Substitutions in a nanobody directed at a Variovorax response regulator

The target is the response regulator of citrate/malate metabolism from an unclassified Variovorax.

Target sequence: MPLITFVAEDSEIVLDALIQALERLVQARVIGTATTAADSIAWLVANAEEWDLAVIDLYLNQGTGLEILTAVAERLPWQRVAILAIDPADPVRETCLSLGANAVFDKSTQLESFIEFCGRAGKSASTL

Starting nanobody, numbered sequentially rather than by an antibody scheme: QVQLQESGGGLVQTGGSLRLSCKASGRTSSILRMAWSRQAPGKQREFVASIPWKIPGTYYSGSVKGRFTVSRDNAKETVYLQMNDLKPEDSAVYYCAARVLTDDYTYVNDYQYWGRGTQVTVSS

In silico complex, binder last:
Amino acid sequence: MPLITFVAEDSEIVLDALIQALERLVQARVIGTATTAADSIAWLVANAEEWDLAVIDLYLNQGTGLEILTAVAERLPWQRVAILAIDPADPVRETCLSLGANAVFDKSTQLESFIEFCGRAGKSASTL
Amino acid sequence: QVQLQESGGGLVQTGGSLRLSCKASGRTSSILRMAWSRQAPGKQREFVASIPWKIPGTYYSGSVKGRFTVSRDNAKETVYLQMNDLKPEDSAVYYCAARVLTDDYTYVNDYQYWGRGTQVTVSS
């Protein structure tokens, strides 16, 4: 079963690399992308029952990943949110987790951990 | 390392109110977020409300928004759920849950600790 995935990322090069990694290594299917917080929120709300994983870059040119995270605080039990950031300090990680993110990864040093997380992410514990 | 004990459930008439409490004990300094979920017979457990432990914010399911209020008292290590304008469809076992800080900052399951639940029954 493919992991139905949304990605918020404003770098076209990074976005393409993320999509390739998710689809090849995790057997995900990326069905939506956005480059701003506002467009991400609009997509995620319009498709509130359709996605399994949201991958959100914390720092976007327009808006922040924290705005997106807050907007999806109410979600289905199997829906997971991963935050990607450059060099996230511990207070930033804890804030994201307190707001409901399932994981926070450094996008320059923790991509292997991100992929491993995505491989474990899916429907509730009943699918293990 | 965290134990959760719910209280305050009971029988109430449609339109009535109840206040649930959830006392946390153990390594409560590791708590990041607390939540209320509920499960009615024959149904899946559903999210009701949540509150971050150390930063502002409250979050609600659409079915309870405007009627229920989640709050916390960190000094008493307690989270509350004020339930107003109760309806028969609110009848369920209500569970308290805690998300705690882990070594790897990674959560496949949203909450690691759960209470035993408290029954709320709303009569018509």

All structures and binding outcomes are computed predictions, and none has been tested experimentally.

(1) The starting nanobody, the initial reference, receives p.Arg99Gly + p.Tyr105Asp + p.Val108Arg in CDR3. Arg99 hydrogen-bonds to the backbone of target Leu97 and Ala101, Tyr105 lies against target Arg93 and Leu97, and Val108 contacts target Arg80 and Arg120. Predicted call: far worse. No reliable binding mode emerges; lost hydrogen bonds and aromatic packing may both contribute.

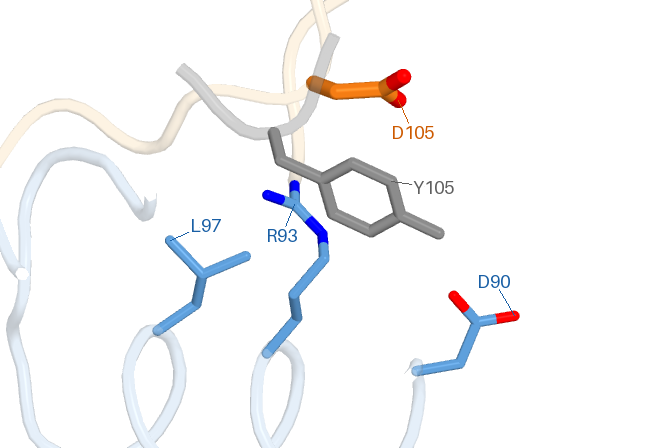
Substitution p.Tyr105Asp near target Asp90, Arg93 and Leu97, with the old side chain gray, the new one orange and target residues blue. Each close-up shows one of several predicted models, with close polar atoms joined by dashes; only those that persist from model to model count as bonds in the text.

(2) Design 2 carries p.Leu32Met + p.Tyr59Trp + p.Thr106Trp, one in each CDR. The original residues touch target Leu97, Ala73 and Phe117, respectively. With these substitutions, the nanobody is predicted to bind less tightly. Met32 meets target Glu94 and Ser98, Trp59 reaches target Thr70, and Trp106 spreads over target Ser113, Glu116, Phe117 and Arg120. Binder Pro52 and Tyr105 lose their original contacts, suggesting that the added bulk displaces other parts of the interface.

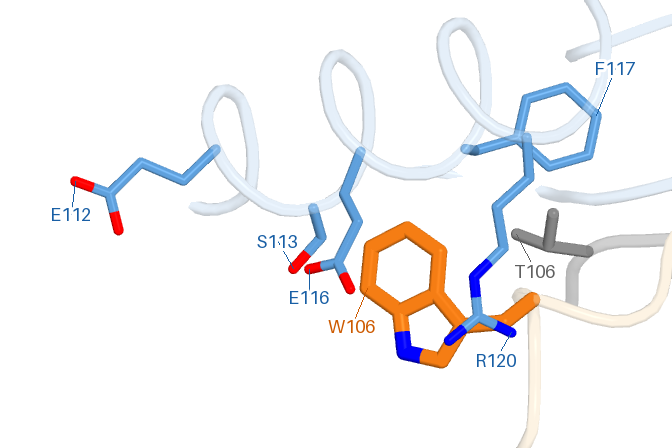
Substitution p.Thr106Trp near target Ser113, Glu116, Phe117 and Arg120.

(3) Design 3 carries p.Tyr59Asp + p.Tyr107Met + p.Asp110Gly. Tyr59 touches target Ala73; in CDR3, Tyr107 rests on target Leu97 and Asn102, and Asp110 hydrogen-bonds to that asparagine. In the presence of these substitutions, predicted binding is greatly diminished. The nanobody cannot be placed with confidence, possibly because its support around target Asn102 weakens.

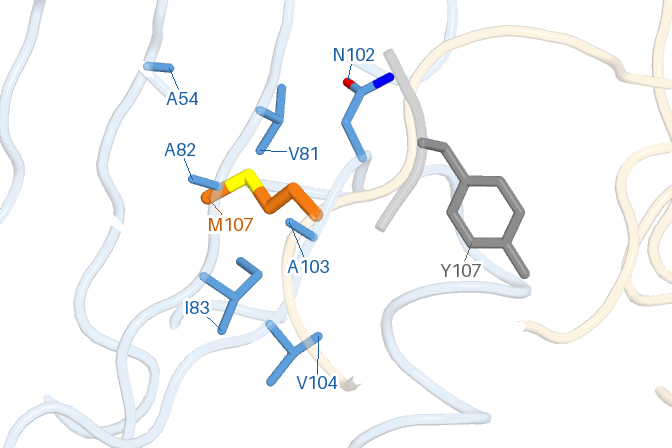
Substitution p.Tyr107Met near target Asn102, Ala103 and Val104.

(4) In p.Pro52Val + p.Tyr105Asn + p.Thr106Leu, the residues replaced are CDR2 Pro52 on target Ser98, Tyr105 on target Arg93 and Leu97, and Thr106 on target Phe117. Predicted call: far worse. The arrangement of the complex is uncertain, perhaps reflecting loss of the rigid proline or the aromatic ring.

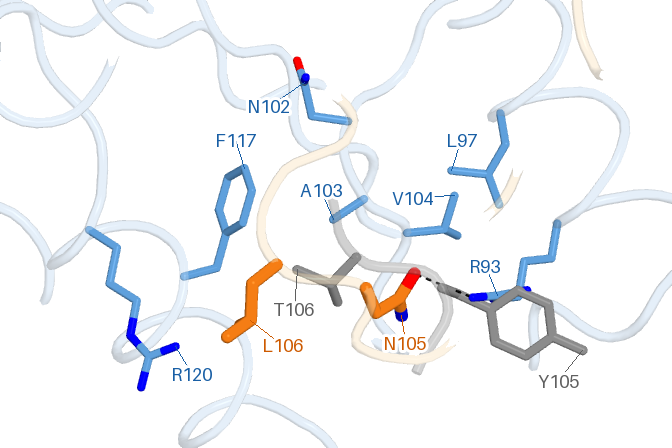
Substitutions p.Tyr105Asn + p.Thr106Leu near target Arg93, Leu97 and Phe117.

(5) Design 5 carries p.Arg33Asn + p.Arg99Met + p.Tyr107Glu. CDR1 Arg33 hydrogen-bonds to the target backbone at Ser98, as Arg99 does at Leu97 and Ala101, while Tyr107 covers target Leu97 and Asn102. With these changes, the nanobody is expected to bind much less tightly. No dependable complex results. Methionine cannot replace arginine's hydrogen bonds, and glutamate probably suits a leucine surface poorly.

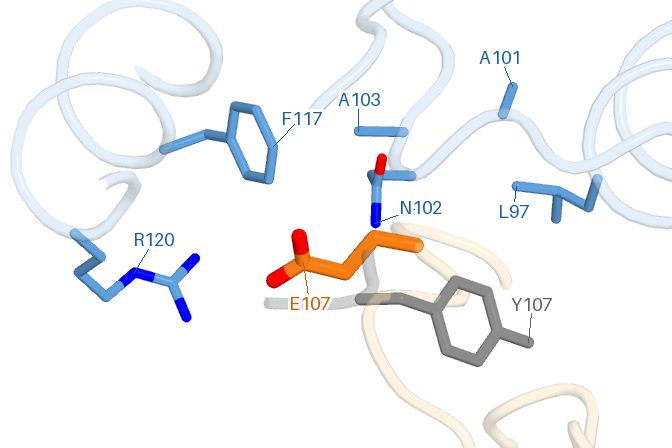
Substitution p.Tyr107Glu near target Leu97, Ala101 and Asn102.

(6) Design 6 carries p.Tyr59Ser + p.Thr106Val + p.Val108Thr. Tyr59 touches target Ala73, Thr106 touches target Phe117, and Val108 contacts target Arg80 and Arg120. In the presence of these substitutions, predicted binding is greatly enhanced, and this design becomes the reference. The nanobody shifts: Ser59 only grazes target Glu74, Val106 pairs backbone to backbone with target Asn102, and Thr108 hydrogen-bonds to the backbone of target Pro77. Target Glu74 gains a salt bridge from binder Arg33 and a hydrogen bond from binder Ser50, while binder Arg99 loses its bonds to the target backbone. The new polar contacts plausibly outweigh that loss, although no single substitution can be credited.

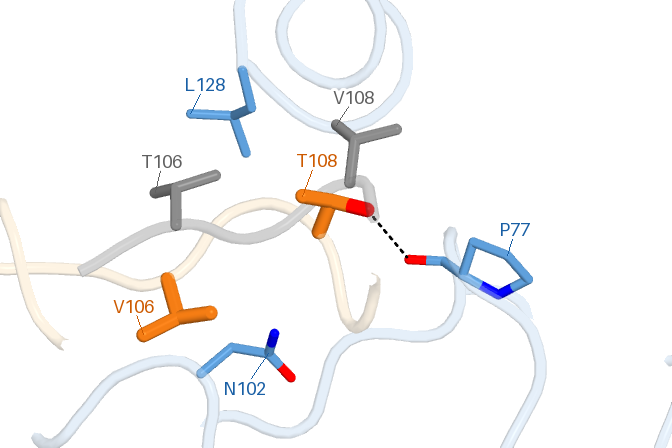
Substitutions p.Thr106Val + p.Val108Thr near target Pro77, Asn102 and Leu128.

(7) Design 7 carries p.Tyr105Asp + p.Val106Gly + p.Asp110Thr. Tyr105 now lies against target Ala103, Phe105 and Phe117, Val106 against target Asn102, and Asp110 against target Pro77. Predicted call: far worse. Asp105 forms a salt bridge with target Arg120, but Gly106 scarcely reaches target Asn102 and Thr110 has no stable partner. The new charge pair apparently cannot offset the lost packing and backbone bonds.

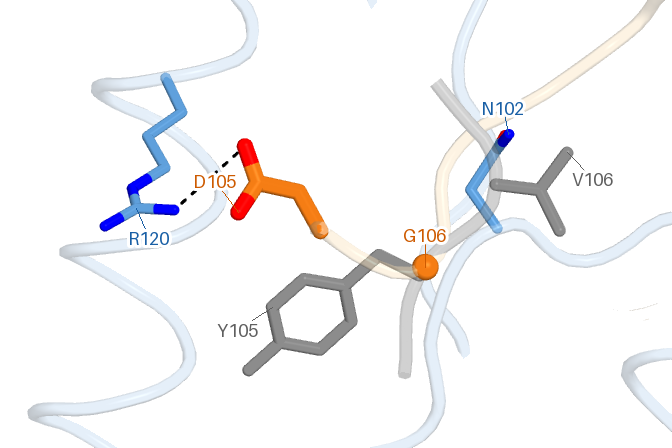
Substitutions p.Tyr105Asp + p.Val106Gly near target Asn102 and Arg120.

(8) Design 8 carries p.Arg33Thr + p.Tyr107Leu + p.Tyr111Arg. Arg33 and CDR3 Tyr111 both engage target Glu74, and Tyr107 now rests on target Phe117 and Arg120. With these substitutions, the nanobody is predicted to bind far less tightly. Its position is unresolved, possibly because the network around the target glutamate is disrupted.

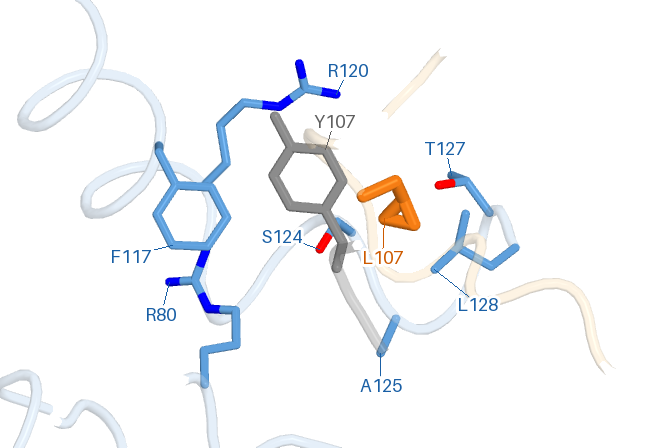
Substitution p.Tyr107Leu near target Arg80, Phe117 and Arg120.

(9) Design 9 carries p.Ile55Pro + p.Tyr105Phe + p.Val106Gly. CDR2 Ile55 covers target Thr95, Ser98 and Leu99, Tyr105 touches target Ala103, Phe105 and Phe117, and Val106 bonds to target Asn102. In the presence of these changes, modelled binding is enhanced, and this design becomes the reference. Pro55 keeps the same helical patch, binder Phe105 settles on target Leu97 and Asn102, and the Gly106 backbone hydrogen-bonds to target Arg80 and Asn102. Binder Leu32 gains a backbone bond to target Ser98, and binder Pro52 reaches target Leu99. Proline may steady CDR2 while phenylalanine preserves aromatic packing. Gly106 also occurs in design 7, so any benefit from it probably depends on its neighbours.

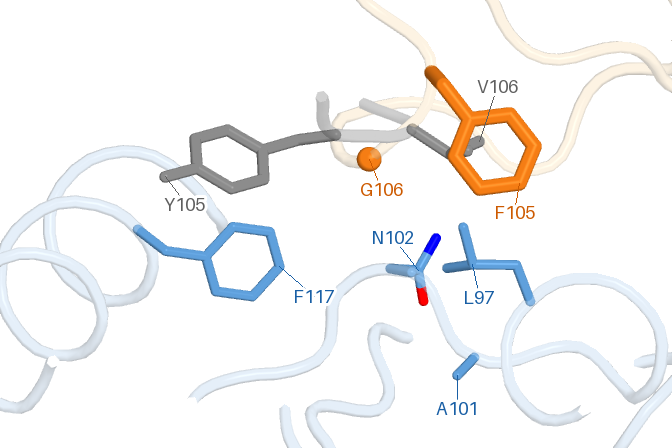
Substitutions p.Tyr105Phe + p.Val106Gly near target Leu97, Asn102 and Phe117.

(10) Design 10 carries p.Ser50Arg + p.Tyr107Gln + p.Thr108Ile. CDR2 Ser50 hydrogen-bonds to target Glu74, Tyr107 lies on target Phe117 and Arg120, and Thr108 brushes target Arg80 and Asn102. Predicted call: far worse. No convincing complex forms; arginine may crowd the serine's site, and glutamine lacks the ring's packing surface.

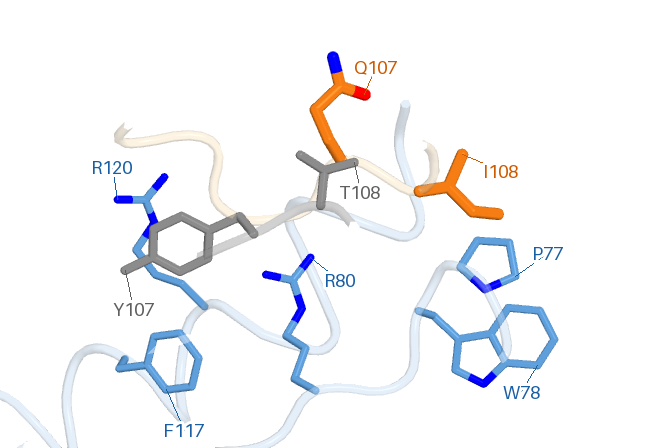
Substitutions p.Tyr107Gln + p.Thr108Ile near target Pro77, Arg80, Phe117 and Arg120.

(11) Design 11 carries p.Ser59Tyr + p.Tyr107Leu + p.Tyr111Asp. Ser59 skims target Thr70, Ala73 and Glu74, Tyr107 covers target Phe117 and Arg120, and Tyr111 hydrogen-bonds to target Glu74. With these substitutions, the nanobody is expected to bind much less tightly. New contacts cannot be assigned reliably, but Asp111 could repel the target glutamate.

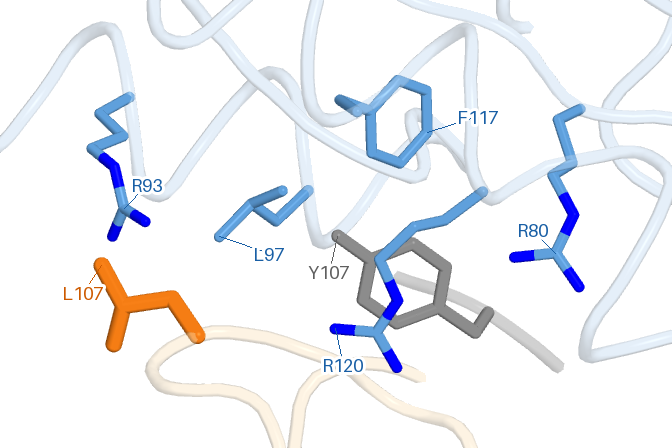
Substitution p.Tyr107Leu near target Arg80, Leu97, Phe117 and Arg120.

(12) Design 12 carries p.Arg33Ser + p.Arg99His + p.Tyr111His. Arg33 and Tyr111 hold target Glu74, whereas Arg99 only grazes target Gly100 and Asn102. In the presence of these substitutions, predicted binding is sharply diminished. No clear binding mode remains, again consistent with a need to engage the target glutamate.

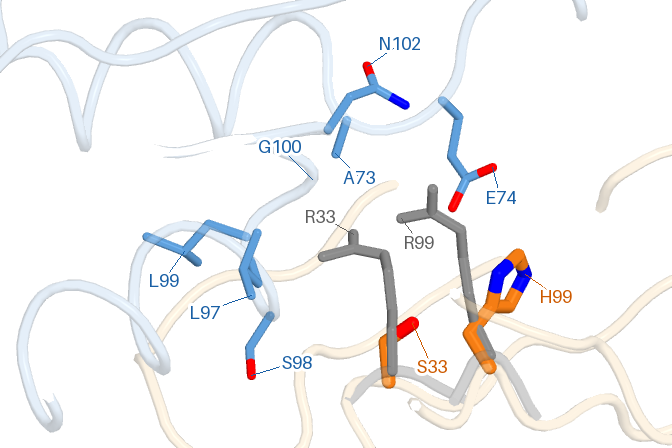
Substitutions p.Arg33Ser + p.Arg99His near target Glu74, Ser98, Gly100 and Asn102.

(13) Design 13 carries p.Arg33Asn + p.Phe105Leu + p.Tyr107Phe. Arg33 links target Glu74 and Ser98, binder Phe105 covers target Leu97 and Asn102, and Tyr107 rests on target Phe117 and Arg120. Predicted call: far worse. Asn33 makes only marginal contact, Leu105 keeps only target Leu97, and Phe107 loses target Phe117. Binder Gly106 also loses its bond to target Asn102. The smaller side chains probably lack the reach to sustain the salt bridge and packing.

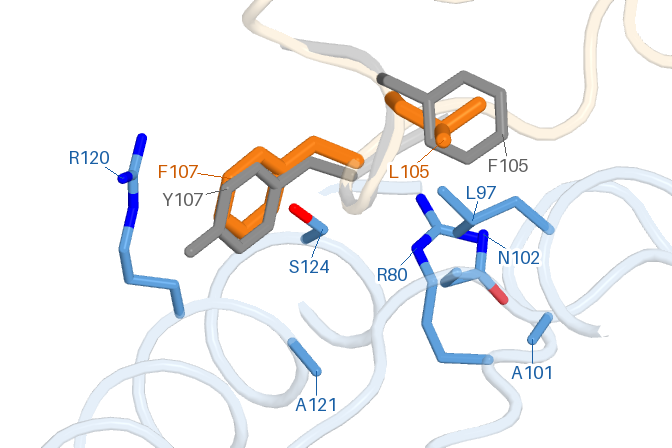
Substitutions p.Phe105Leu + p.Tyr107Phe near target Arg80, Leu97, Asn102 and Arg120.

(14) Design 14 carries p.Pro55Val + p.Phe105Glu + p.Gly106Thr. Pro55 sits on target Thr95, Ser98 and Leu99, binder Phe105 on target Leu97 and Asn102, and Gly106 bonds to target Arg80 and Asn102. With these changes, the nanobody is predicted to bind far less tightly. Val55 retains only target Leu99, Glu105 finds no lasting partner, and Thr106 lacks the backbone bonds. Both loops seem to fit less closely, with a carboxylate ill suited to the nonpolar target Leu97.

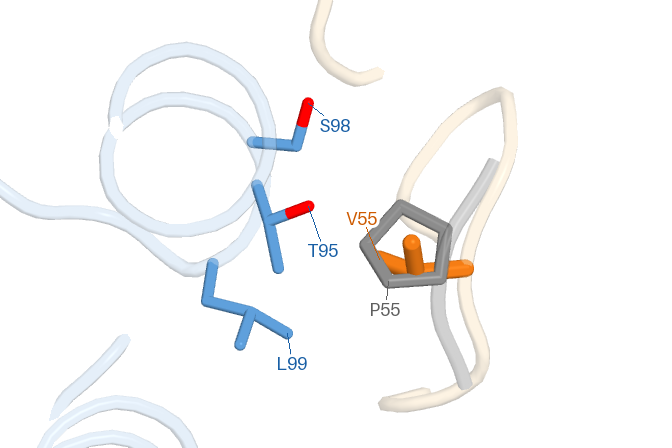
Substitution p.Pro55Val near target Thr95, Ser98 and Leu99.

(15) Design 15 carries p.Leu32His + p.Pro52Gln + p.Asn109Ser. Leu32 and Pro52 lie against target Ser98, while CDR3 Asn109 hydrogen-bonds to target Asn102 and the backbone of target Leu76, Pro77 and Gln79. In the presence of these substitutions, computed binding is greatly diminished. The complex is poorly defined; serine may be too short to bridge the target loops, and the polar replacements may disturb packing on the helix.

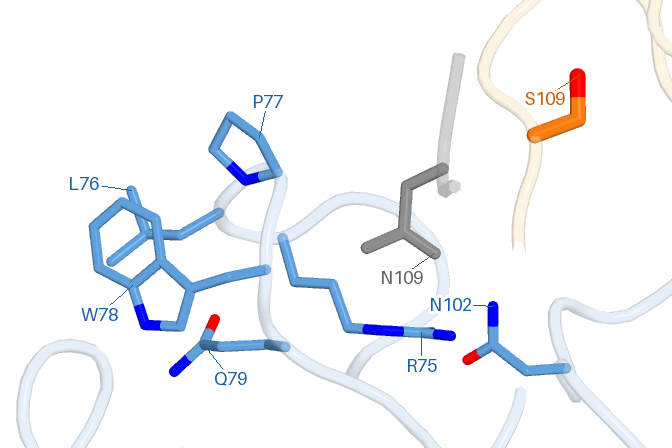
Substitution p.Asn109Ser near target Leu76, Pro77, Gln79 and Asn102.

(16) Design 16 carries p.Ser50Glu + p.Lys54His + p.Tyr111Arg. Ser50 and Tyr111 hydrogen-bond to target Glu74, and CDR2 Lys54 forms a salt bridge with target Glu94. Predicted call: far worse. No trustworthy placement is found. Glu50 may repel target Glu74, and a mostly neutral histidine probably cannot maintain the salt bridge.

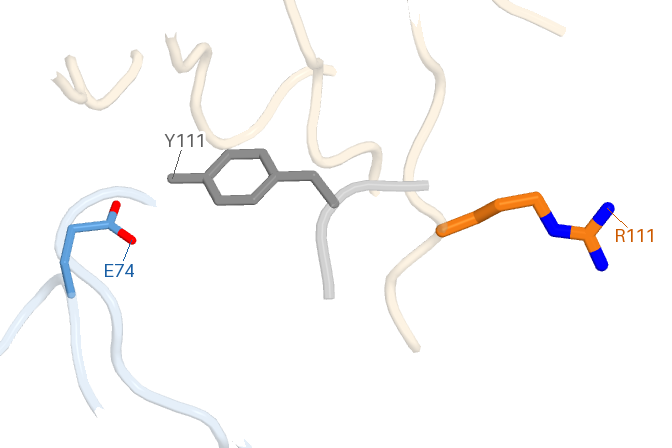
Substitution p.Tyr111Arg near target Glu74.

Design 9 is the best overall, with a confidently modelled interface and predicted binding far better than that of the starting nanobody. Relative to the start, it carries p.Ile55Pro + p.Tyr59Ser + p.Tyr105Phe + p.Thr106Gly + p.Val108Thr.

Final sequence: QVQLQESGGGLVQTGGSLRLSCKASGRTSSILRMAWSRQAPGKQREFVASIPWKPPGTSYSGSVKGRFTVSRDNAKETVYLQMNDLKPEDSAVYYCAARVLTDDFGYTNDYQYWGRGTQVTVSS

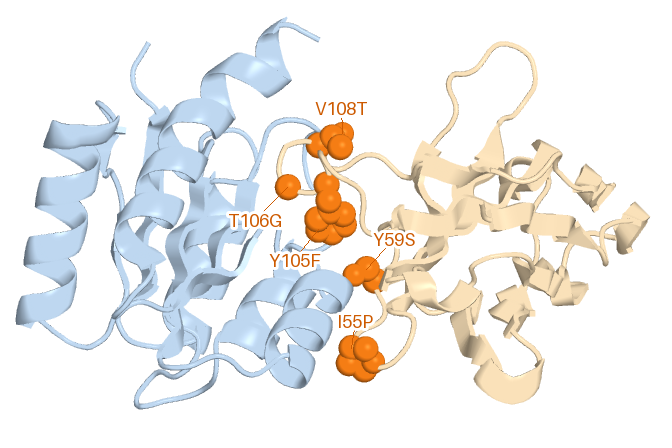
The final complex, with the target pale blue, the nanobody pale orange and side chains that differ from the start as orange spheres.

Because substitutions always occur together, preferences at single positions are inferences. The predictions favor surrounding target Glu74 with a long cation and hydroxyl donors, supplied by binder Arg33, Ser50 and Tyr111. Along the target helix from Glu94 to Leu99, they favor nonpolar packing from binder Leu32, Pro52 and Pro55, plus the positive charge of binder Lys54. In CDR3, they favor an aromatic residue at 105 against target Leu97, tyrosine at 107 against target Phe117 and Arg120, and asparagine at 109 to bond to the target loop backbone. Position 106 fares best when its backbone can bond to target Asn102, as glycine or valine allows in a suitable context, and small polar residues at 59 and 108 accompany the preferred orientation.

The predictions disfavor designs with acidic or other nonaromatic residues at binder position 105, paired tryptophans at 59 and 106, or acids facing target Glu74. Every design that replaces binder Arg33, Arg99, Tyr107 or Tyr111 is predicted to bind far worse, although the slight final contacts of Arg99 do not explain a need for it.